The starting design was a nanobody modelled against a DUF1488 family protein from an unclassified Polaromonas.

Target sequence: MAATPTYTVNMVDANSLSADARAAAELRFRMALEFALGDPEYVLPSLQAYMLAQTLQEDLPLEGASEAEEQVIALWQHAETDAILAAMRPLGDNQDNARFEIVPL

Starting nanobody: DVQLVESGGGSVQAGGSLRLSCAASGKISSINVMGWFRQAPGKEREGVAAGRRRSGITYYADSVKGRFTVSLDNAENTVYLQMNSLKPEDTALYYCAAFNSSWDQSRVLSVRFYWGQGTQVTVSS

Predicted starting complex, target first:
């Protein structure tokens, strides 16, 4: 049984895109993210863990950061990068900015 | 701001090789990813290859895996694309691209892209 979705992805400030292009970008972003993380249910917890780990690293660079913290950062960055690259295909030429909101349900 | 300058494009026969370079300048400290996109006439721009600056993790389109290699030189702020076993289908305008991304407290990811002017690659049969 597939997991019930616990979040949505919305492009914000995307008035220059058609509704179809925006929906395609949102879908490609979500699908790439879920594939890289392995399960839709991991998206929100993984993002939260990443944001905490990244904040700690920026405020006080961690000497000997735990293997678990490094794995969280690497996993999320891989998934995020896949998602950004997947979403860019429908955005077309000269798109300089994209903003994606992850909204918990 | 960030400026990207590509070089290395040109014409080559099928089976040949080319190496593209892209140097970044400006406020580059925030750039997380550098890579390459391409656009053939009448087609959508598509991602080709990219690399993350800190981790070195690389990404490739399925159509170029095993033939193209992306590499980054962080000391020179330069990304390269080694293109081997070129096919006529690889003919396109190749753009250097760079982006940063950051999350705010409201779970909004902001992505800022920077694009080069493009360098033409033409592969003849």
């Amino acid at each position: 049984m597939a997991a019930t979705p616990t979040y949505t992805v919305n492009m914000v400030d995307a008035n220059s895109l058609s509704a179809d292009a925006r929906a395609a970008a949102e879908l490609r972003f979500r699908m790439a993210l879920e594939f890289a993380l392995g399960d839709p249910e991991y998206v929100l917890p993984s993002l939260q863990a990443y944001m905490l780990a990244q904040t700690l690293q920026e405020d006080l660079p961690l000497e000997g950061a735990s293997e678990a913290e490094e794995q969280v950062i690497a996993l999320w960055q891989h998934a995020e990068t896949d998602a950004i690259l997947a979403a860019m295909r429908p955005l077309g030429d000269n798109q300089d900015n994209a903003r994606f909101e992850i909204v918990p349900l | 701001d960030v400026q990207l300058v590509e070089s290395g494009g040109g014409s080559v026969q099928a089976g040949g090789s080319l190496r593209l370079s892209c140097a970044a300048s400006g406020k580059i400290s925030s750039i997380n990813v550098m890579g390459w996109f391409r656009q053939a006439p009448g087609k959508e721009r598509e991602g080709v290859a990219a690399g993350r600056r800190r981790s070195g993790i690389t990404y490739y389109a399925d159509s170029v895996k095993g033939r193209f290699t992306v590499s980054l030189d962080n000391a020179e702020n330069t990304v390269y694309l080694q293109m081997n076993s070129l096919k006529p289908e690889d003919t396109a305008l190749y753009y250097c691209a760079a982006f940063n991304s950051s999350w705010d407290q409201s779970r909004v990811l902001s992505v800022r892209f920077y694009w080069g002017q493009g360098t033409q690659v033409t592969v003849s049969s």

Numbering runs sequentially along each chain, without an antibody scheme. The structures were predicted, and every verdict on binding was computed from their interfaces, not measured.

The binder's CDR3 ran alongside a target strand, with R107, L109, V111 and F113 making backbone hydrogen bonds to target I102, F100, A98 and D96, respectively. Binder W103 sat among target L47, Y50, M51, W76 and I102. From CDR2, R52 and Y59 lay against the target helix carrying Q77, T81 and L85. In the framework, F37 and W115 met target M88, and R45 formed a salt bridge with target D93. Each variant below edited the nanobody that was then the running best and was compared with it.

## Variant 1: D104→F and F113→L

Binder D104 had only grazed target M51 and R99, while F113 had rested against target I84, M88 and D96. With both replaced, the variant ranked far lower than the start. It could not be placed reliably on the target, so there were no new contacts to explain the drop or assign it to either edit.

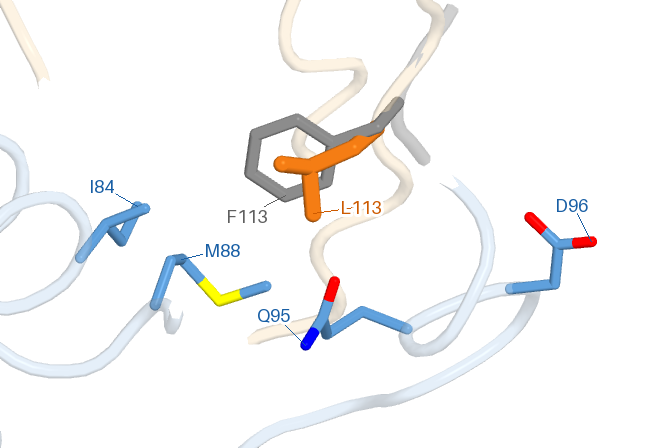
F113→L is shown with the old side chain in gray, the new one in orange, and target I84, M88, Q95 and D96 in blue. Dashes in these pictures mark polar contacts in a single prediction; the description keeps to bonds found in a majority of the models.

## Variant 2: R52→F

In CDR2, R52 had lain against target Q77 and hydrogen-bonded to T81. Phenylalanine there was predicted to bind worse. The ring touched both residues, and binder S55 gained a hydrogen bond to target Q77, but this apparently did not make up for losing arginine's polar, charged tip.

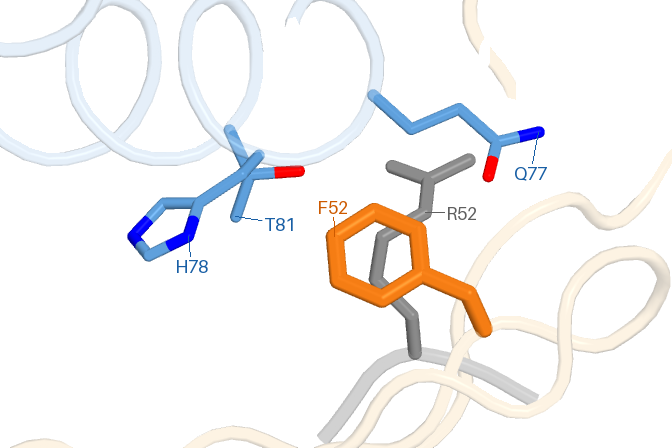
R52→F is shown beside target Q77, H78 and T81.

## Variant 3: V111→Q

V111 in CDR3 had contacted target I84 and A98, pairing with the latter's backbone. The glutamine variant was a poorer predicted binder. Q111 kept those contacts, but among other changes, binder F113 lost its backbone bond to target D96. A longer, polar side chain may have disturbed the neighboring strand pairing.

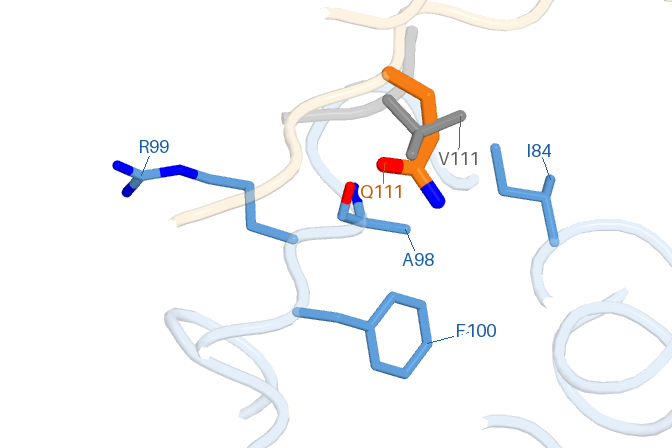
V111→Q appears with target I84, A98, R99 and F100.

## Variant 4: R112→H

R112 in CDR3 had made only glancing contact with target D96 and N97. The histidine variant ranked higher and became the running best, so R112→H was carried forward. H112 settled against target N97 and hydrogen-bonded to it. The compact ring probably held a polar group at a distance that suited this amide better than the long, flexible arginine did.

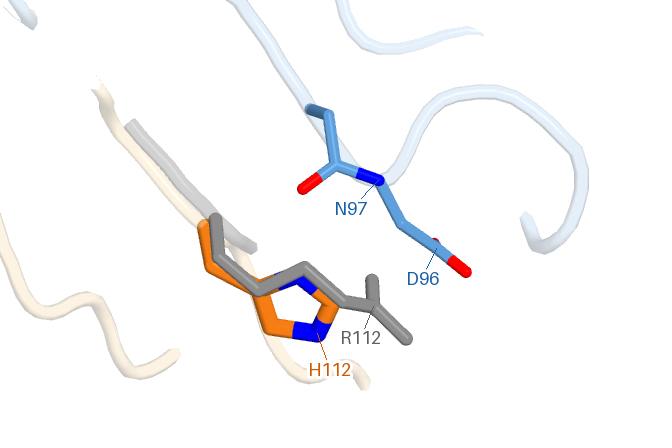
R112→H is drawn next to target D96 and N97.

## Variant 5: V108→T and L109→Q

Along the paired strand, binder V108 had touched target R99 and E101, and L109 had reached target F29 and I84. Predicted binding was far worse with the two polar replacements. T108 retained only E101, while Q109 kept F29 and its backbone bond but lost I84. Weaker hydrophobic packing was a likely cause, though this variant did not separate the edits.

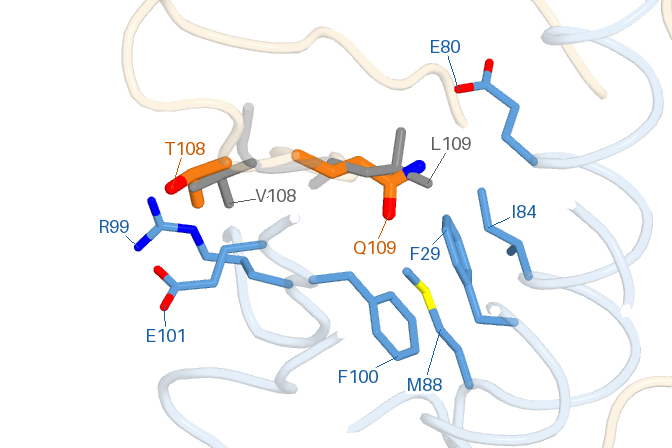
L109→Q and V108→T are shown among target F29, I84, R99, F100 and E101.

## Variant 6: S101→Y and W103→Y

Both CDR3 residues had hydrogen-bonded to target E80, and W103 had filled the pocket around target L47, Y50, M51 and W76. The double tyrosine variant ranked far lower. No dependable pose emerged, so crowding at 101 and poorer pocket filling at 103 remained only guesses.

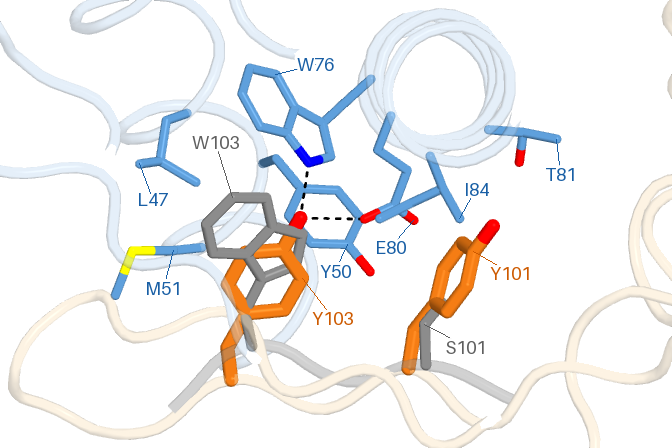
W103→Y and S101→Y appear with target L47, Y50, M51, W76 and E80.

## Variant 7: R107→T and L109→Y

Binder R107 had stretched across target L47, M51, I102 and P104, and L109 had contacted target F29 and I84. This pair of edits gave a poorer predicted binder. The pose shifted: Y109 took over the backbone bond to target I102 and entered the pocket, partly displacing binder W103, while T107 made little contact. Tyrosine may have been too large for leucine's site, although shortening 107 could also have allowed the slip.

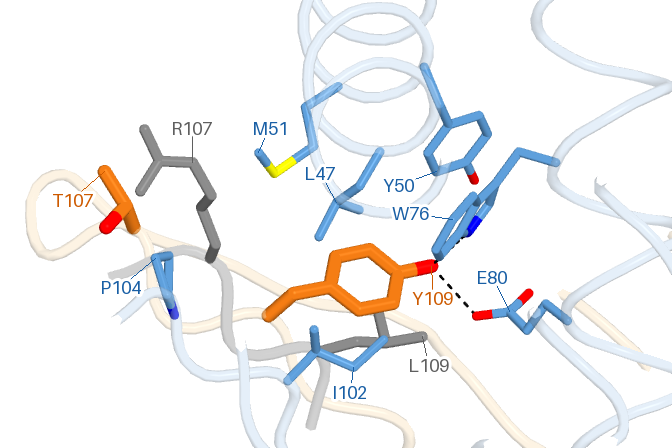
L109→Y and R107→T are shown near target L47, Y50, W76, E80 and I102, with the old binder laid onto the new pose.

## Variant 8: Y59→F and Q105→H

Y59 in CDR2 had covered target H78, T81, D82 and L85, with a hydrogen bond to H78, while Q105 in CDR3 had merely brushed target M51. The variant was predicted to bind better, and both edits joined R112→H in the running best. F59 covered the same residues without the hydrogen bond, and H105 remained peripheral. The hydroxyl therefore seemed dispensable, but the contacts did not explain the gain or show which edit supplied it.

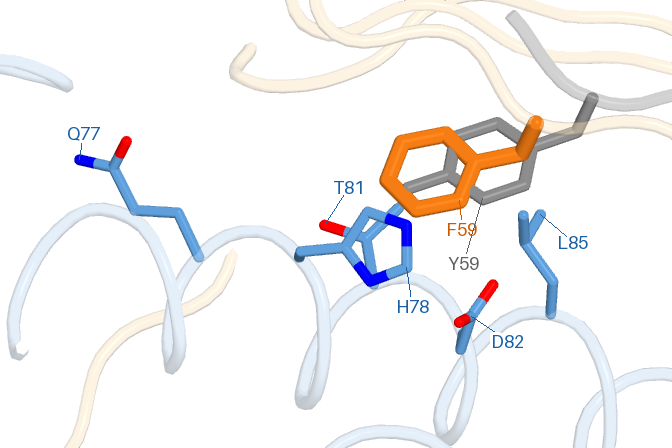
Y59→F is drawn against target Q77, H78, T81, D82 and L85.

## Variant 9: N32→G and D104→G

N32 in CDR1 had scarcely reached target D59, and D104 in CDR3 had skimmed target M51 and R99. Glycine at both sites ranked lower. G32 had no persistent contact, and G104 still skimmed M51. With so little contact lost, added loop flexibility was a plausible cost.

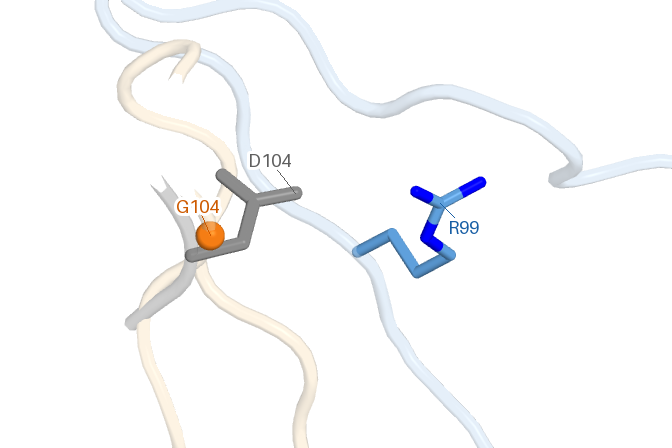
D104→G is shown near target R99.

## Variant 10: R52→F

In the current running best, binder R52 had salt bridges to target D59 and E80 as well as its contacts with Q77 and T81. Here phenylalanine made a far poorer predicted binder. F52 touched only Q77. A neutral ring cannot replace those charge pairs, which may explain why the edit cost more than it had in the starting design.

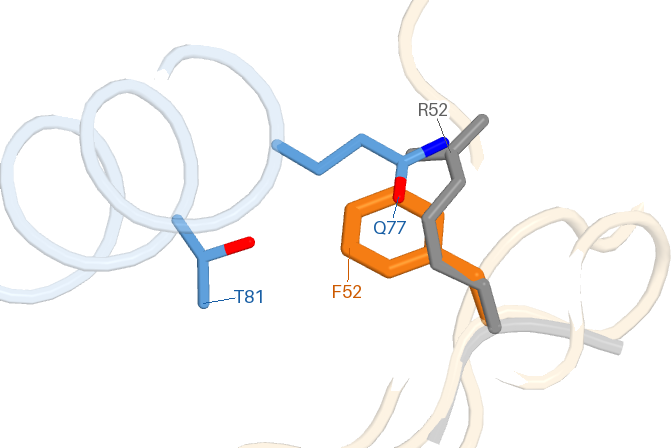
R52→F appears with target Q77 and T81, with the old binder overlaid on the new pose.

## Variant 11: F59→Y and S110→Y

Binder F59 had lain on target H78, T81, D82 and L85, and S110 had hydrogen-bonded to target R99. The variant was predicted to bind worse. Y59 kept the helix contacts, while Y110 leaned on R99 without the hydrogen bond and binder V108 lost touch with that arginine. Either the bulk at 110 or the restored hydroxyl at 59 could have been responsible.

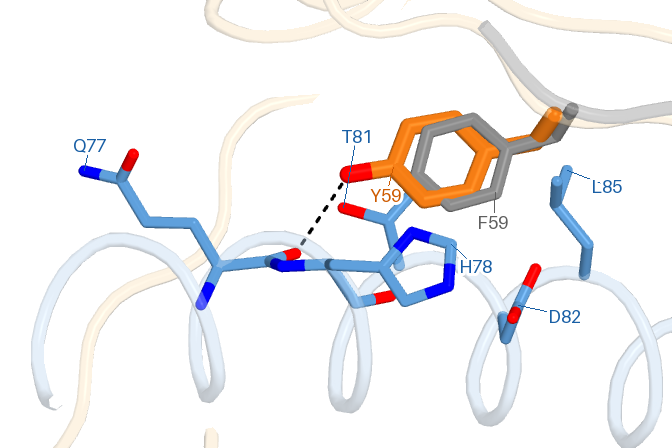
F59→Y is shown beside target H78, T81, D82 and L85.

## Variant 12: V111→A

Binder V111 had sat against target I84 and bonded to the backbone of A98. Trimming it to alanine lowered the ranking. Both contacts survived, but binder E44 lost its salt bridge to target R89, and binder S101 its hydrogen bond to target E80. Together with the glutamine result, this suggested that valine's moderate nonpolar bulk helped seat the binder.

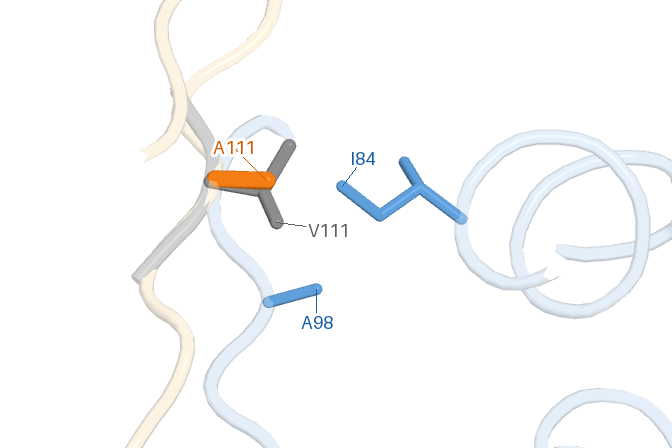
V111→A is drawn with target I84 and A98.

## Variant 13: L109→Q

Binder L109, which had nestled against target F29 and I84, was now edited alone. The result ranked far lower. Q109 kept the backbone pairing and added hydrogen bonds to target E80 and F100, but left both of leucine's hydrophobic partners. The new polar bonds apparently could not replace that packing.

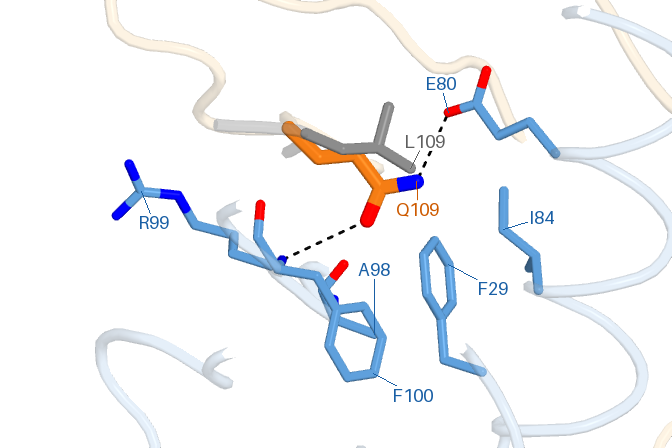
L109→Q appears among target F29, E80, I84 and F100.

## Variant 14: R52→Y and V108→A

Binder R52 had paired with the charges of target D59 and E80, and V108 had touched target R99 and E101. The combination was predicted to bind far worse. Y52 hydrogen-bonded to target Q77, E80 and T81 but formed no salt bridge, while A108 kept valine's partners. The lost charge was the likelier cause, though neither edit was tested alone.

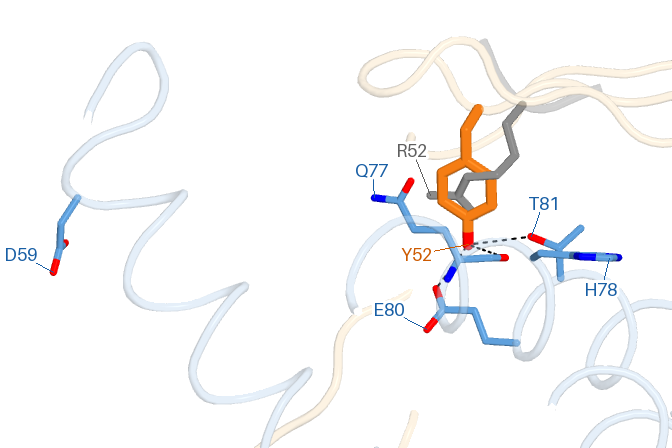
R52→Y is shown with target D59, Q77, E80 and T81.

## Variant 15: R52→P and H112→R

Binder R52 had engaged target D59, Q77, E80 and T81, and H112 had hydrogen-bonded to target N97. These edits produced a far poorer predicted binder. P52 made no lasting contact, R112 returned to the fringe, and binder F59 lost target H78 and T81. Both edits probably contributed, and proline may also have distorted CDR2.

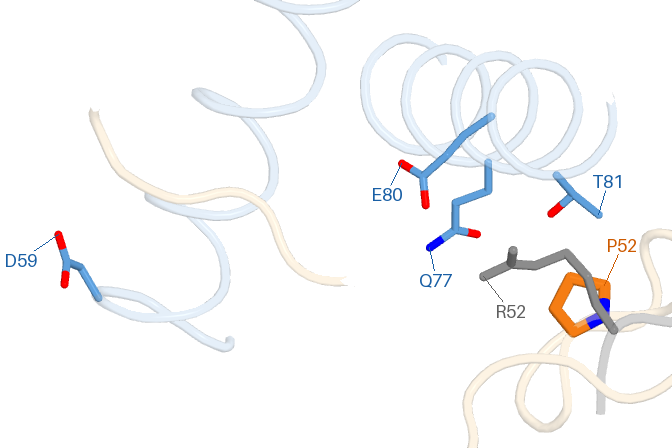
R52→P is drawn near target D59, Q77, E80 and T81.

## Variant 16: F59→N and L109→M

Binder F59 had spanned the target helix from H78 to L85, and L109 had met target F29 and I84. The ranking was essentially unchanged, and neither edit was kept. N59 hydrogen-bonded to target H78 and D82, while M109 reproduced leucine's contacts. Methionine seemed an adequate hydrophobic substitute, and polar bonds may have compensated for the missing ring, although opposing effects could have cancelled.

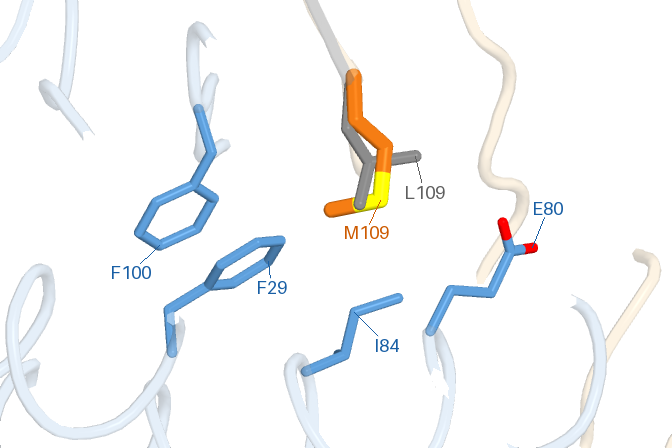
L109→M appears with target F29, E80, I84 and F100.

## Variant 17: S106→L

S106 in CDR3 had only just reached target E101. Leucine was predicted to bind about as well, and the running best stayed in place. L106 was equally marginal, probably because this position offered little target surface against which to bury a larger side chain.

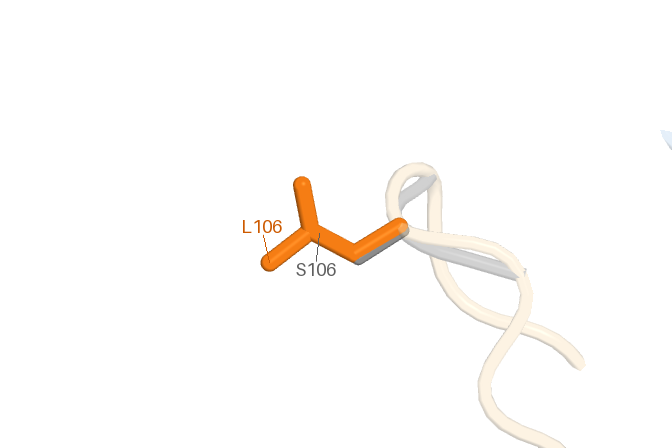
S106→L is shown with no target residue close enough to be drawn.

## Variant 18: R52→H and F113→S

Binder R52 had bridged target D59 and E80, while F113 had been surrounded by target I84, M88, L91, D96, N97 and A98. The variant ranked far lower. H52 touched only target Q77, and S113 hydrogen-bonded to the backbone of target D96 but lost the ring's packing. The lost salt bridges and the emptied hydrophobic site were both plausible causes.

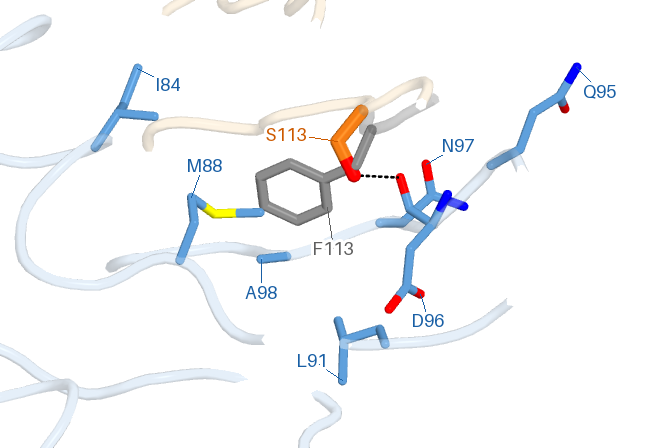
F113→S is shown among target I84, M88, L91, D96, N97 and A98.

## Variant 19: F59→Y and L109→G

Binder F59 had contacted target H78, T81, D82 and L85, and L109 had combined packing against target F29 and I84 with a backbone bond to F100. The edited nanobody was predicted to bind far worse. Y59 kept only H78 and T81, and G109 lost both the packing and the backbone bond. Removing leucine probably mattered most, given the effect of L109→Q alone, but glycine was not tested separately.

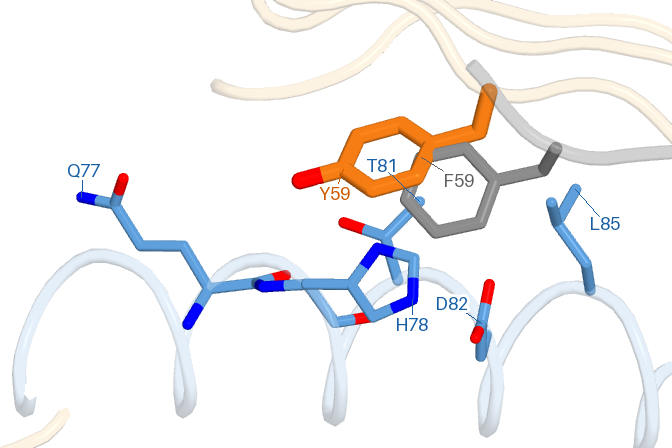
F59→Y is drawn beside target Q77, H78, T81, D82 and L85.

## The final design and what the target favors

The best design overall was variant 8, which carried Y59→F, Q105→H and R112→H and ranked higher than the start.

Final nanobody: DVQLVESGGGSVQAGGSLRLSCAASGKISSINVMGWFRQAPGKEREGVAAGRRRSGITFYADSVKGRFTVSLDNAENTVYLQMNSLKPEDTALYYCAAFNSSWDHSRVLSVHFYWGQGTQVTVSS

Its confidently predicted interface kept the CDR3 strand pairing, with CDR2 on the adjacent helix and framework E44 and R45 forming salt bridges to the target.

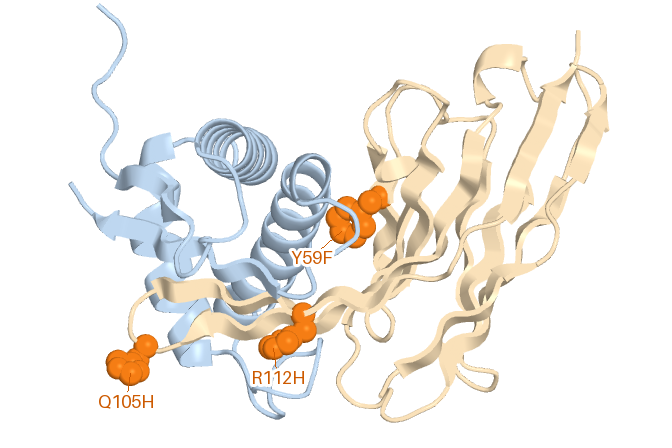
The final complex is shown with the target in pale blue, the binder in pale orange, and the side chains changed by Y59→F, Q105→H and R112→H as orange spheres.

The predictions favored a binder that paired its backbone with target D96 to I102 and supported that pairing with well-fitted nonpolar side chains. Binder position 109 needed leucine, or possibly methionine, against target F29 and I84, and valine suited 111 better than alanine or glutamine. Binder W103 and F113 occupied largely hydrophobic sites and appeared worth keeping, though each was changed only alongside another edit.

Among polar contacts, the predictions favored arginine at binder position 52, facing target D59 and E80, and histidine at 112, facing target N97. Binder position 59 was more accommodating: phenylalanine ranked higher in company with H105, and asparagine held level in company with M109. Leucine at 106 added nothing evident. The changes to avoid, on this computed evidence, were removing the charge at 52, placing glutamine, glycine or tyrosine at 109, and putting glycine at both 32 and 104. Extra hydrogen bonds did not rescue predicted binding once the salt bridges at 52 or the hydrophobic packing at 109 were gone.